# Fitting a minibinder to an acyl carrier protein

The site on this acyl carrier protein from Hungatella mixes exposed leucines and isoleucines with aspartates and glutamates. The chemical problem is how to cover greasy side chains when their charged neighbors prefer water. Every structure here is a computed model, and every binding outcome is a prediction, not a measurement.

Target sequence: MIFDGNLLKLGLKFKPPDSHRRRIKGGMNMYKQLKELVTQYVDVSPESITRDSRFVEDLGFDSLDFIAMIGDIEEHFQIETDISDLLEIKTVDDMFRYIERVAVS

Starting binder, 79 residues: PSLQEVKELYEAVKQDAEDLYEAFKNHPKLKKVPELILRYLDSIKAMIDQEPTAQAALQALVNELELLKDVADRIAAKQ

This is the structural model for those sequences.
């Protein structure tokens, strides 16, 4: 459970999104853009991120970083998320498929 | 927890979230977090009686608010 970790995170890793990036058209680049958002919150290379990467165990997110990233995802992809859906998200693929479902409907 | 206990937790979490919104509303990077939490609380309120997951979602927000309070205290001390 991503929200179970009361991990104290000194020095929150908030970086402003790159405002020069255009929004996605057609959805084919959604995965690449999701990876770019992820790298703004954790210190990993985009090449090390796979669909099976787990946000907490593999990428090192704490709960605060995760919820802050959700705010950026909502703005970037123009979607509105629900907390009960987010409780089930553990991997990059889980998040990617969630964004696809919400953006299409 | 009983439905009454969940409703009491909701009110406590909402008060904490409103306080953190005031603390972060002018923060260039963190203002989005309390805004999102307050919107999630509105969603949780609408489903408290209807969804078994509302209690789990509310507890997750409690954990996030405790982290945000610690961050707010450190930011205030740094100013």
């Amino acid at each position: 459970m991503i929200f179970d970790g009361n991990l104290l995170k000194l020095g929150l890793k908030f970086k402003p999104p790159d405002s020069h990036r255009r929004r996605i058209k057609g959805g084919m680049n959604m995965y690449k853009q999701l990876k770019e958002l992820v790298t703004q919150y954790v210190d990993v290379s985009p090449e090390s991120i796979t669909r099976d990467s787990r946000f907490v165990e593999d990428l090192g997110f704490d709960s605060l970083d995760f919820i802050a990233m959700i705010g950026d995802i909502e703005e970037h992809f123009q979607i509105e998320t629900d907390i009960s859906d987010l409780l089930e998200i553990k991997t990059v693929d889980d998040m990617f498929r969630y964004i696809e479902r919400v953006a299409v409907s | 927890p009983s439905l009454q206990e969940v409703k009491e937790l909701y009110e406590a979490v909402k008060q904490d979230a409103e306080d953190l919104y005031e603390a972060f509303k002018n923060h260039p990077k963190l203002k989005k977090v309390p805004e999102l939490i307050l919107r999630y609380l509105d969603s949780i309120k609408a489903m408290i009686d209807q969804e078994p997951t509302a209690q789990a979602a509310l507890q997750a927000l409690v954990n996030e608010l405790e982290l945000l309070k610690d961050v707010a205290d450190r930011i205030a001390a740094k100013q």

Each design adds mutations to the incumbent, the best binder so far. The target is never mutated.

## Tyrosine 40 to isoleucine, valine 71 to tryptophan

Tyr40, on binder helix 2, hydrogen-bonds to target Thr81 and lies against Asp82, Ile83 and Leu86. Val71, on helix 3, grazes target Leu64. Would I regret ordering this pair?

Probably: predicted binding worsens, and the starting design stays. No reliable pose emerges. Isoleucine lacks tyrosine's hydroxyl, though the bulky tryptophan could also be responsible.

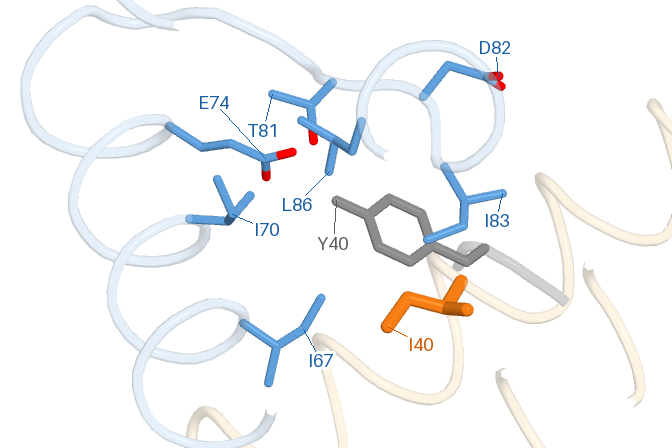
Tyrosine 40 to isoleucine, overlaid on the earlier pose, with the old side chain gray, the new one orange, and target residues including Thr81, Ile83 and Leu86 blue. Dashes in these pictures mark polar contacts in a single prediction; the text goes by what most predictions agree on, which may be fewer bonds.

## Arginine 39 to valine, serine 43 to glycine, glutamate 64 to leucine

Binder Arg39 forms a salt bridge with target Glu74 and a hydrogen bond to Thr81's backbone. Binder Ser43 hydrogen-bonds to target Asp82, while binder Glu64 touches target Phe3 and hydrogen-bonds to Ser63. Do these mutations improve complementarity?

No, modeled binding worsens, and the binder's placement is uncertain. Removing these polar side chains may leave their partners unsatisfied.

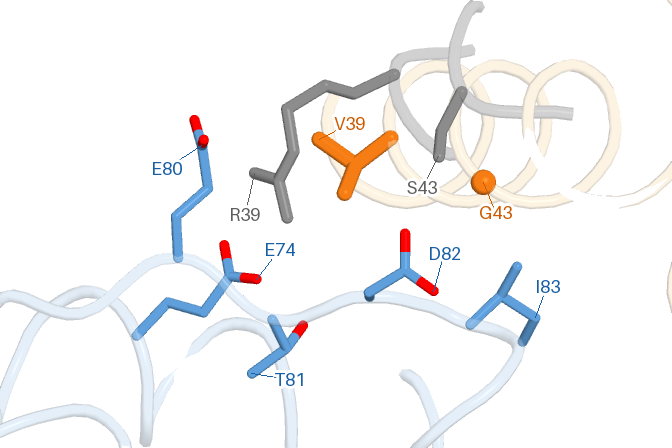
Arginine 39 to valine and serine 43 to glycine, overlaid on the earlier pose near target Glu74, Thr81 and Asp82.

## Alanine 56 to glutamate, glutamate 64 to tyrosine

On binder helix 3, Ala56 has no lasting partner, while Glu64 meets target Phe3 and Ser63. Is this design better or worse than the incumbent?

Far better, by prediction, and it takes over. Glu56 stays off the interface, while Tyr64 rests on target Ile83, which binder Ile44 and Ala57 release. In the shifted pose, binder Leu67 reaches target Ile67, and binder Ile75 and Lys78 reach target Leu64. Trading an acid for a ring plausibly suits this greasy, acidic surface, though neither mutation is tested alone.

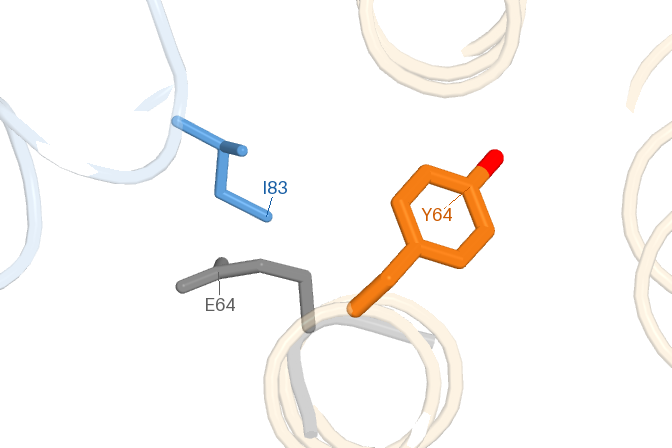
Glutamate 64 to tyrosine beside target Ile83, with the old binder overlaid on the new pose.

## Leucine 36 to methionine, tyrosine 40 to isoleucine

On binder helix 2, Leu36 covers target Ile67 and Ile70, and Tyr40 bonds to target Thr81. Is it true that replacing both leaves binding unaffected?

No, predicted binding drops steeply, with no dependable pose. Losing Tyr40 is again a suspect, but methionine's flexibility may also loosen the packing.

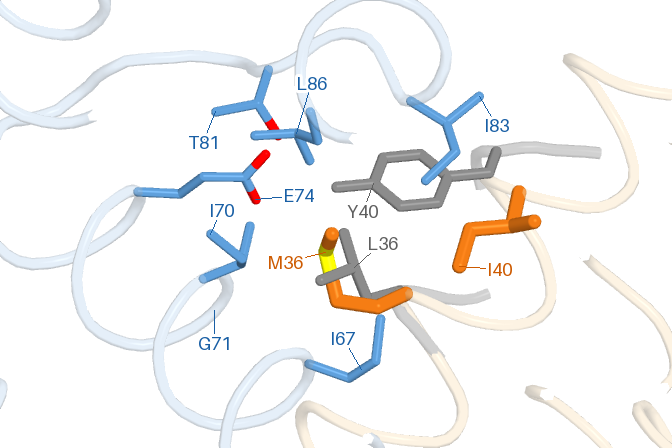
Leucine 36 to methionine and tyrosine 40 to isoleucine near target Ile67, Ile70 and Thr81.

## Asparagine 63 to alanine, isoleucine 75 to lysine

On binder helix 3, Asn63 leans on target Leu87 and Ile75 on target Leu64. Is this an order I would regret?

Probably, since computed binding weakens. Ala63 only brushes target Leu10, and Lys75 scarcely reaches target Leu64. A shorter side chain and a charged one likely cover the leucines less well.

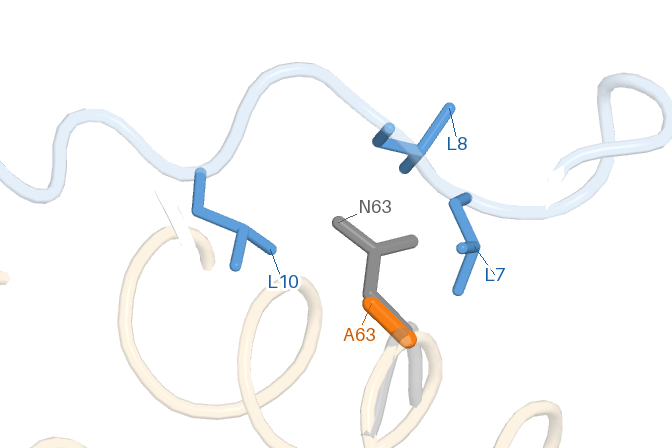
Asparagine 63 to alanine near target Leu7, Leu8 and Leu10, with the old binder overlaid on the new pose.

## Tyrosine 40 to isoleucine, tyrosine 64 to valine

Both binder tyrosines contact target Ile83, and Tyr40 also bonds to target Thr81. Do smaller, branched side chains fit better?

No, predicted binding is far worse, and no clear pose is found. Both replacements are hydrophobic, which suggests that greasiness cannot substitute for tyrosine's reach, flat ring or hydroxyl.

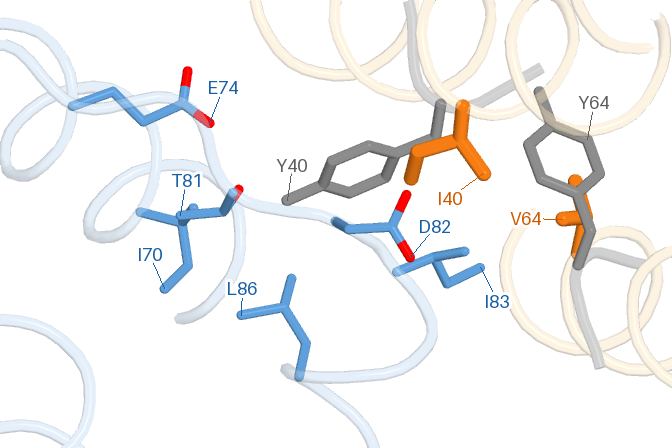
Tyrosine 40 to isoleucine and tyrosine 64 to valine, overlaid on the earlier pose near target Thr81 and Ile83.

## Serine 43 to aspartate, isoleucine 44 to leucine, arginine 74 to tyrosine

In the binder, Ser43 bonds to target Asp82, Ile44 grazes target Ile83, and Arg74 lies against target Asp62 and Leu64. Does binding come out better or worse?

Worse, in the model. Leu44 and Tyr74 pack against target Ile83 and Leu64 respectively, and Asp43 bonds to target Ile83's backbone but sits close to Asp82. The pose shifts, costing binder Arg39 its backbone bond and Ile75 its packing. Adding negative charge and removing positive charge beside target acids probably outweighs the gains.

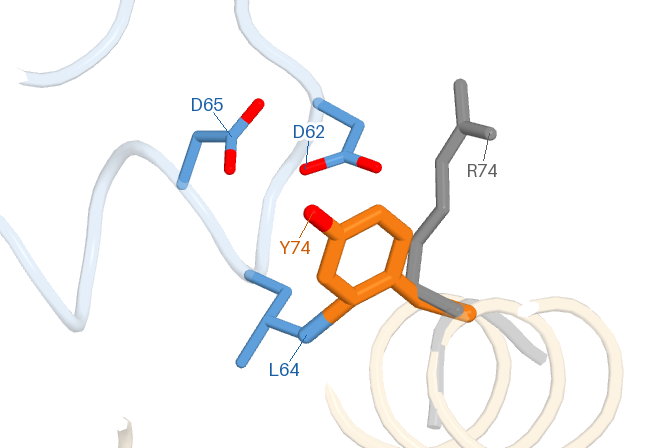
Arginine 74 to tyrosine near target Asp62, Leu64 and Asp65, with the old binder overlaid on the new pose.

## Valine 33 to threonine, aspartate 42 to asparagine

On binder helix 2, Val33 sits against target Leu64, Ile67 and Ala68, while Asp42 has no regular partner. Would binding be unaffected?

No, predicted binding rises greatly, making this the incumbent. Thr33 only skims valine's former partners, and Asn42 remains unengaged, so their own contacts do not explain the gain. The pose shifts: binder Arg39 gains target Glu80, and binder Tyr64 gains target Ser84 and Leu87, while binder Leu30 and Leu67 lose contacts. Reseating, or carrying less negative charge, may help.

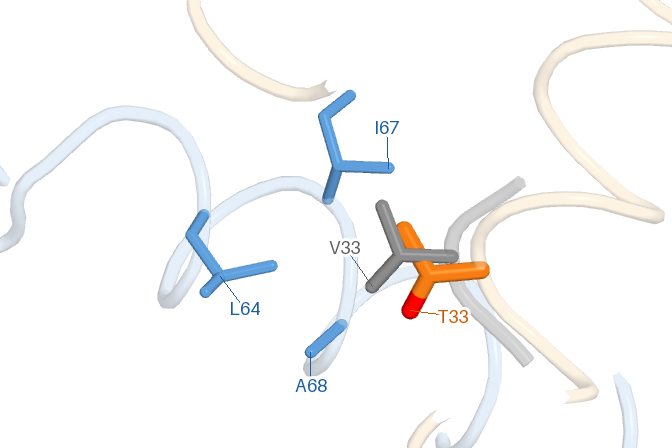
Valine 33 to threonine beside target Leu64, Ile67 and Ala68.

## Tyrosine 40 to alanine, aspartate 70 to glutamate

Binder Tyr40 engages target Thr81, Ile83 and Leu86, while Asp70, on helix 3, hydrogen-bonds to target Ser63. Would I be sorry to order these mutations?

Very likely: expected binding is far worse, and the pose is unresolved. Alanine presumably leaves a hollow where the ring sat, although the longer acid may contribute.

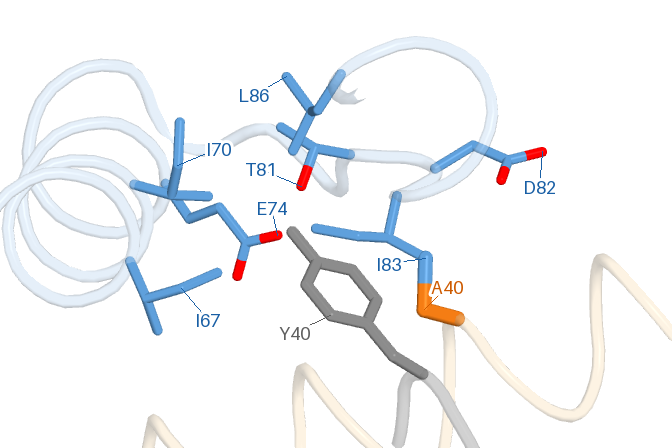
Tyrosine 40 to alanine near target Thr81, Ile83 and Leu86.

## Serine 43 to asparagine, valine 71 to asparagine, isoleucine 75 to valine

Binder Ser43 now just brushes target Asp82 and Ile83. Binder Val71 nestles among target Ser63, Leu64 and Ile67, and binder Ile75 covers that same leucine. Does complementarity improve?

No, computed binding falls sharply, without a trustworthy pose. A polar amide at 71 and a shorter side chain at 75 probably serve this hydrophobic patch poorly.

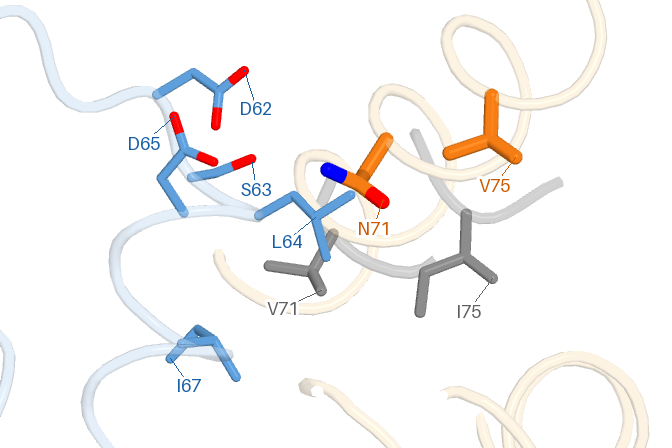
Valine 71 to asparagine and isoleucine 75 to valine, overlaid on the earlier pose near target Ser63, Leu64 and Ile67.

## Lysine 29 to arginine, proline 34 to isoleucine, alanine 54 to glutamate

Binder Lys29 and Pro34 lie on helix 2 and Ala54 in a loop, none steadily touching the target. Is binding better or worse after these mutations?

Better, as modeled, and all three carry forward. Arg29 hydrogen-bonds to target Tyr41 and forms a salt bridge with Asp72. Binder Lys32 gains target Gly71 and Asp72, and binder Leu36 gains target Ile67. Ile34 and Glu54 find no partners. The new charge pairs may help, as may removing a proline from a helix.

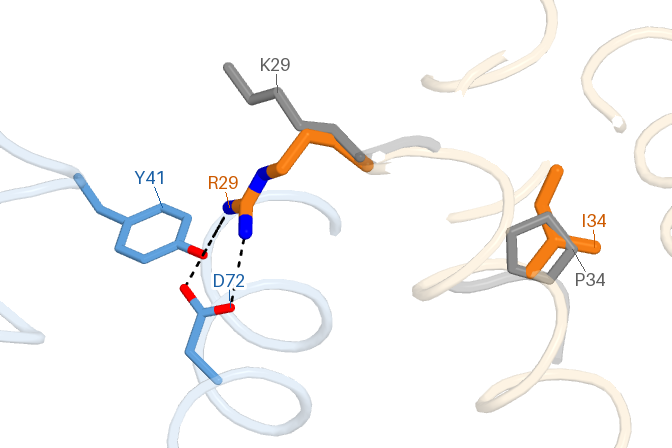
Lysine 29 to arginine and proline 34 to isoleucine, with target Tyr41 and Asp72.

## Lysine 32 to glutamate, isoleucine 44 to tryptophan

Binder Lys32 touches target Gly71 and pairs with Asp72 and Glu75; binder Ile44 rests on target Ile83. Is it true that binding would stay level?

No, it is predicted to drop. Glu32 faces the like charge of target Glu75. Trp44 keeps target Ile83, which binder Leu67 and Leu68 now join, but binder Leu36 and Tyr40 lose some packing. Repulsion is a likely cause, perhaps compounded by tryptophan's bulk.

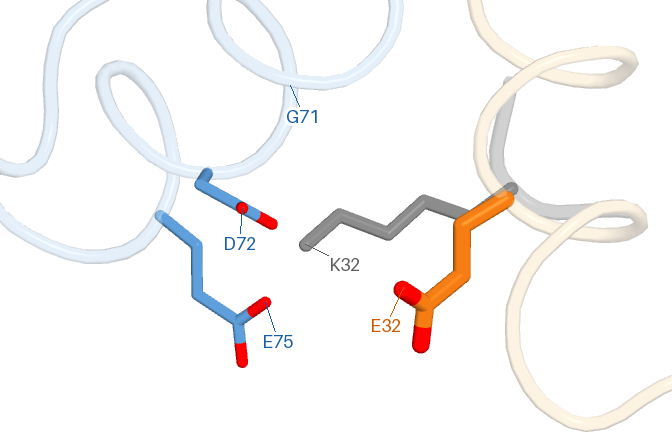
Lysine 32 to glutamate beside target Gly71, Asp72 and Glu75.

## Arginine 39 to histidine, valine 71 to aspartate, arginine 74 to lysine

In the binder, Arg39 pairs with target Glu74 and Glu80; Val71 meets target Ser63, Leu64 and Ile67; and Arg74 engages target Asp62, Ser63 and Leu64. Would I regret this order?

Probably, as predicted binding is far worse. His39 merely grazes target Thr81, and Lys74 keeps the salt bridge to target Asp62 but loses the Ser63 bond. Asp71 hydrogen-bonds to target Ser63 and Leu64's backbone, yet gives up Ile67. Burying its charge may cost more than those bonds repay.

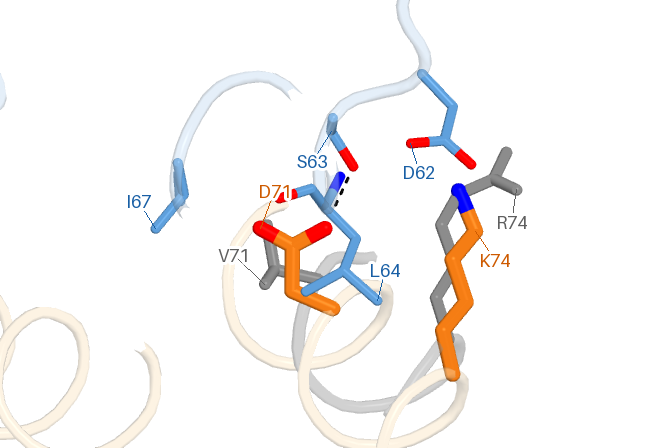
Valine 71 to aspartate and arginine 74 to lysine near target Asp62, Ser63, Leu64 and Ile67.

## Asparagine 63 to glutamine, leucine 67 to phenylalanine

Binder Asn63 skims target Leu87, and binder Leu67 packs against it. Do larger side chains improve the fit?

No, modeled binding is about unchanged, and the incumbent stays. Gln63 remains marginal, while Phe67 adds target Ser63 and Ile67. There seems to be room for a ring, but more contact need not mean better predicted binding.

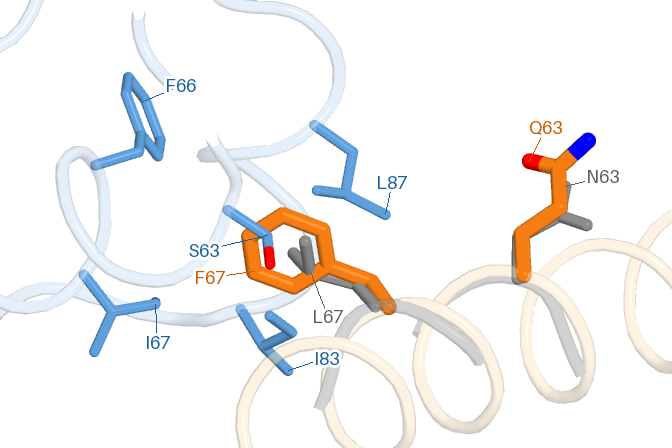
Leucine 67 to phenylalanine and asparagine 63 to glutamine near target Ser63, Ile67 and Leu87.

## Tyrosine 40 to histidine, methionine 47 to phenylalanine, valine 71 to leucine

In the binder, Tyr40 holds target Thr81, Ile83 and Leu86; Met47 brushes target Asp82, Ile83 and Ser84; and Val71 fits against target Ser63, Leu64 and Ile67. Does this design fare better or worse?

Far worse, by prediction, with no credible pose. Histidine may not match tyrosine's reach, and the two larger replacements may crowd the interface.

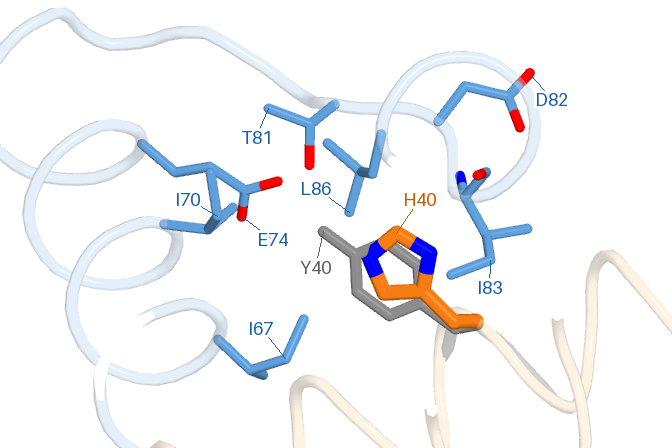
Tyrosine 40 to histidine, overlaid on the earlier pose near target Thr81, Ile83 and Leu86.

## Arginine 39 to histidine, aspartate 70 to asparagine

Binder Arg39 links target Glu74, Glu80 and Thr81, and binder Asp70 bonds to target Ser63. Would these mutations leave binding unaffected?

Yes, essentially, in the prediction, so the incumbent remains. Asn70 keeps its hydrogen bond, while His39 has no lasting contact. Arginine's salt bridges may be worth little, or removing an acid may offset their loss.

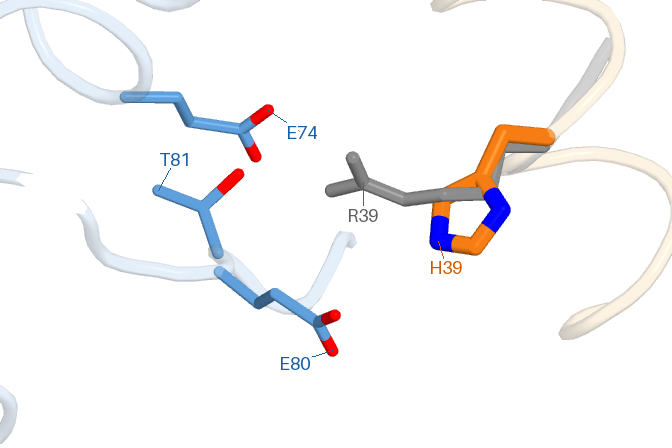
Arginine 39 to histidine near target Glu74, Glu80 and Thr81.

## Arginine 29 to glutamine, isoleucine 44 to arginine

Binder Arg29 engages target Tyr41 and Asp72, and binder Ile44 covers target Ile83. Is this a pair I would regret ordering?

Very likely: computed binding is much worse, and the pose is uncertain. Glutamine cannot form a salt bridge, and Arg44 probably brings charge into a greasy contact, a poor place for it even on an acidic target.

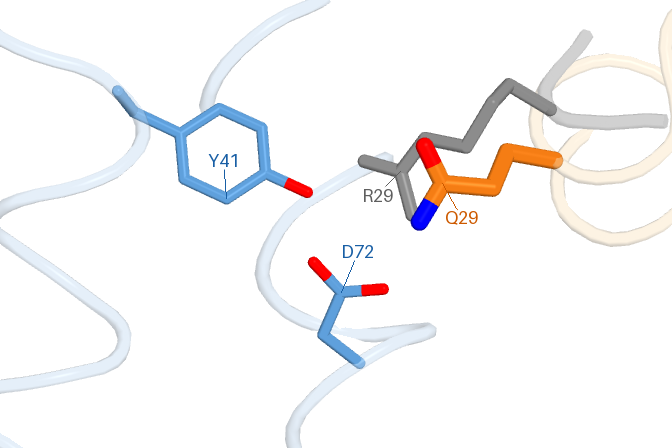
Arginine 29 to glutamine, overlaid on the earlier pose near target Tyr41 and Asp72.

## Arginine 29 to lysine, threonine 33 to valine, leucine 67 to phenylalanine

In the binder, Arg29 holds target Tyr41 and Asp72; Thr33 skims target Leu64, Ile67 and Ala68; and Leu67 meets target Leu87. Does the interface become more complementary?

No, predicted binding is about equal, and the incumbent holds. Lys29 loses arginine's contacts, Val33 packs against target Ile67 and Ala68, and Phe67 spreads across target Ser63, Ile67, Ile83 and Leu87. Gains may cancel losses; neither Arg29 nor Thr33 appears indispensable.

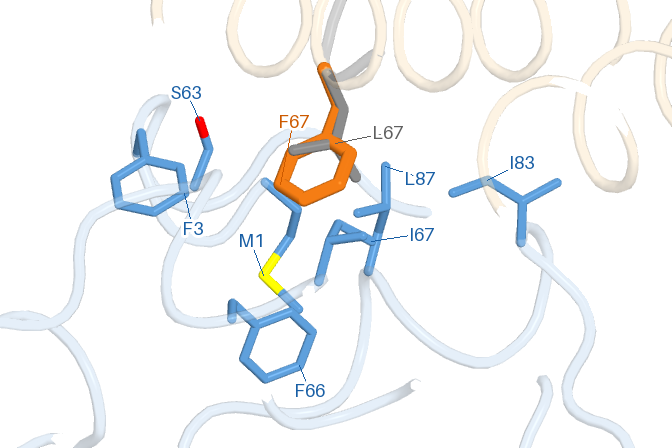
Leucine 67 to phenylalanine near target Ser63, Ile67, Ile83 and Leu87, with the old binder overlaid on the new pose.

## Arginine 39 to histidine, asparagine 63 to isoleucine

Binder Arg39 pairs with target Glu74 and Glu80, while binder Asn63 grazes target Leu87. Is binding left better or worse?

Neither: it looks about equal in the model, and the incumbent stays. His39 disengages, and Ile63 settles against target Leu87. Histidine is again tolerated, suggesting that the earlier steep loss with His39 owes more to Asp71 or Lys74.

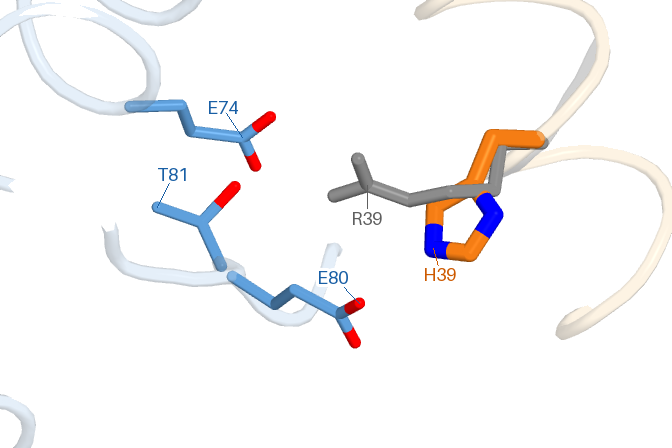
Arginine 39 to histidine beside target Glu74, Glu80 and Thr81.

## What this target wants from a binder

The best design, predicted to bind far better than the start, carries lysine 29 to arginine, valine 33 to threonine, proline 34 to isoleucine, aspartate 42 to asparagine, alanine 54 to glutamate, alanine 56 to glutamate and glutamate 64 to tyrosine.

Final sequence: PSLQEVKELYEAVKQDAEDLYEAFKNHPRLKKTIELILRYLNSIKAMIDQEPTEQEALQALVNYLELLKDVADRIAAKQ

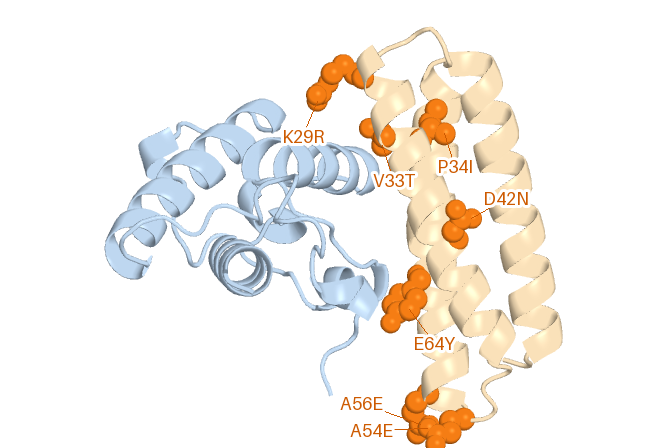
The final complex, with the target pale blue, the binder pale orange, and side chains that differ from the start as orange spheres.

Because mutations always come in groups, each position's role is an inference. The predictions favor a hydrophobic center, with binder Tyr40 bonding to target Thr81 and joining binder Ile44 and Tyr64 around target Ile83. Every design lacking Tyr40 loses a reliable pose. Aliphatic side chains at binder positions 36, 71 and 75 cover target Leu64, Ile67 and Ile70, with valine favored at 71.

At the rim, the predictions favor positive charge: binder Arg29 and Lys32 near target Asp72 and Glu75, and binder Arg74 near target Asp62. There is latitude at binder positions 39 and 63, while 67 accepts leucine or phenylalanine, and 70 bonds to target Ser63 as aspartate or asparagine.

On the binder, the predictions argue against acids at 32, 43 and 64, charges at the greasy contacts 44, 71 and 75, extra bulk at 44 or 71, and replacing Tyr40.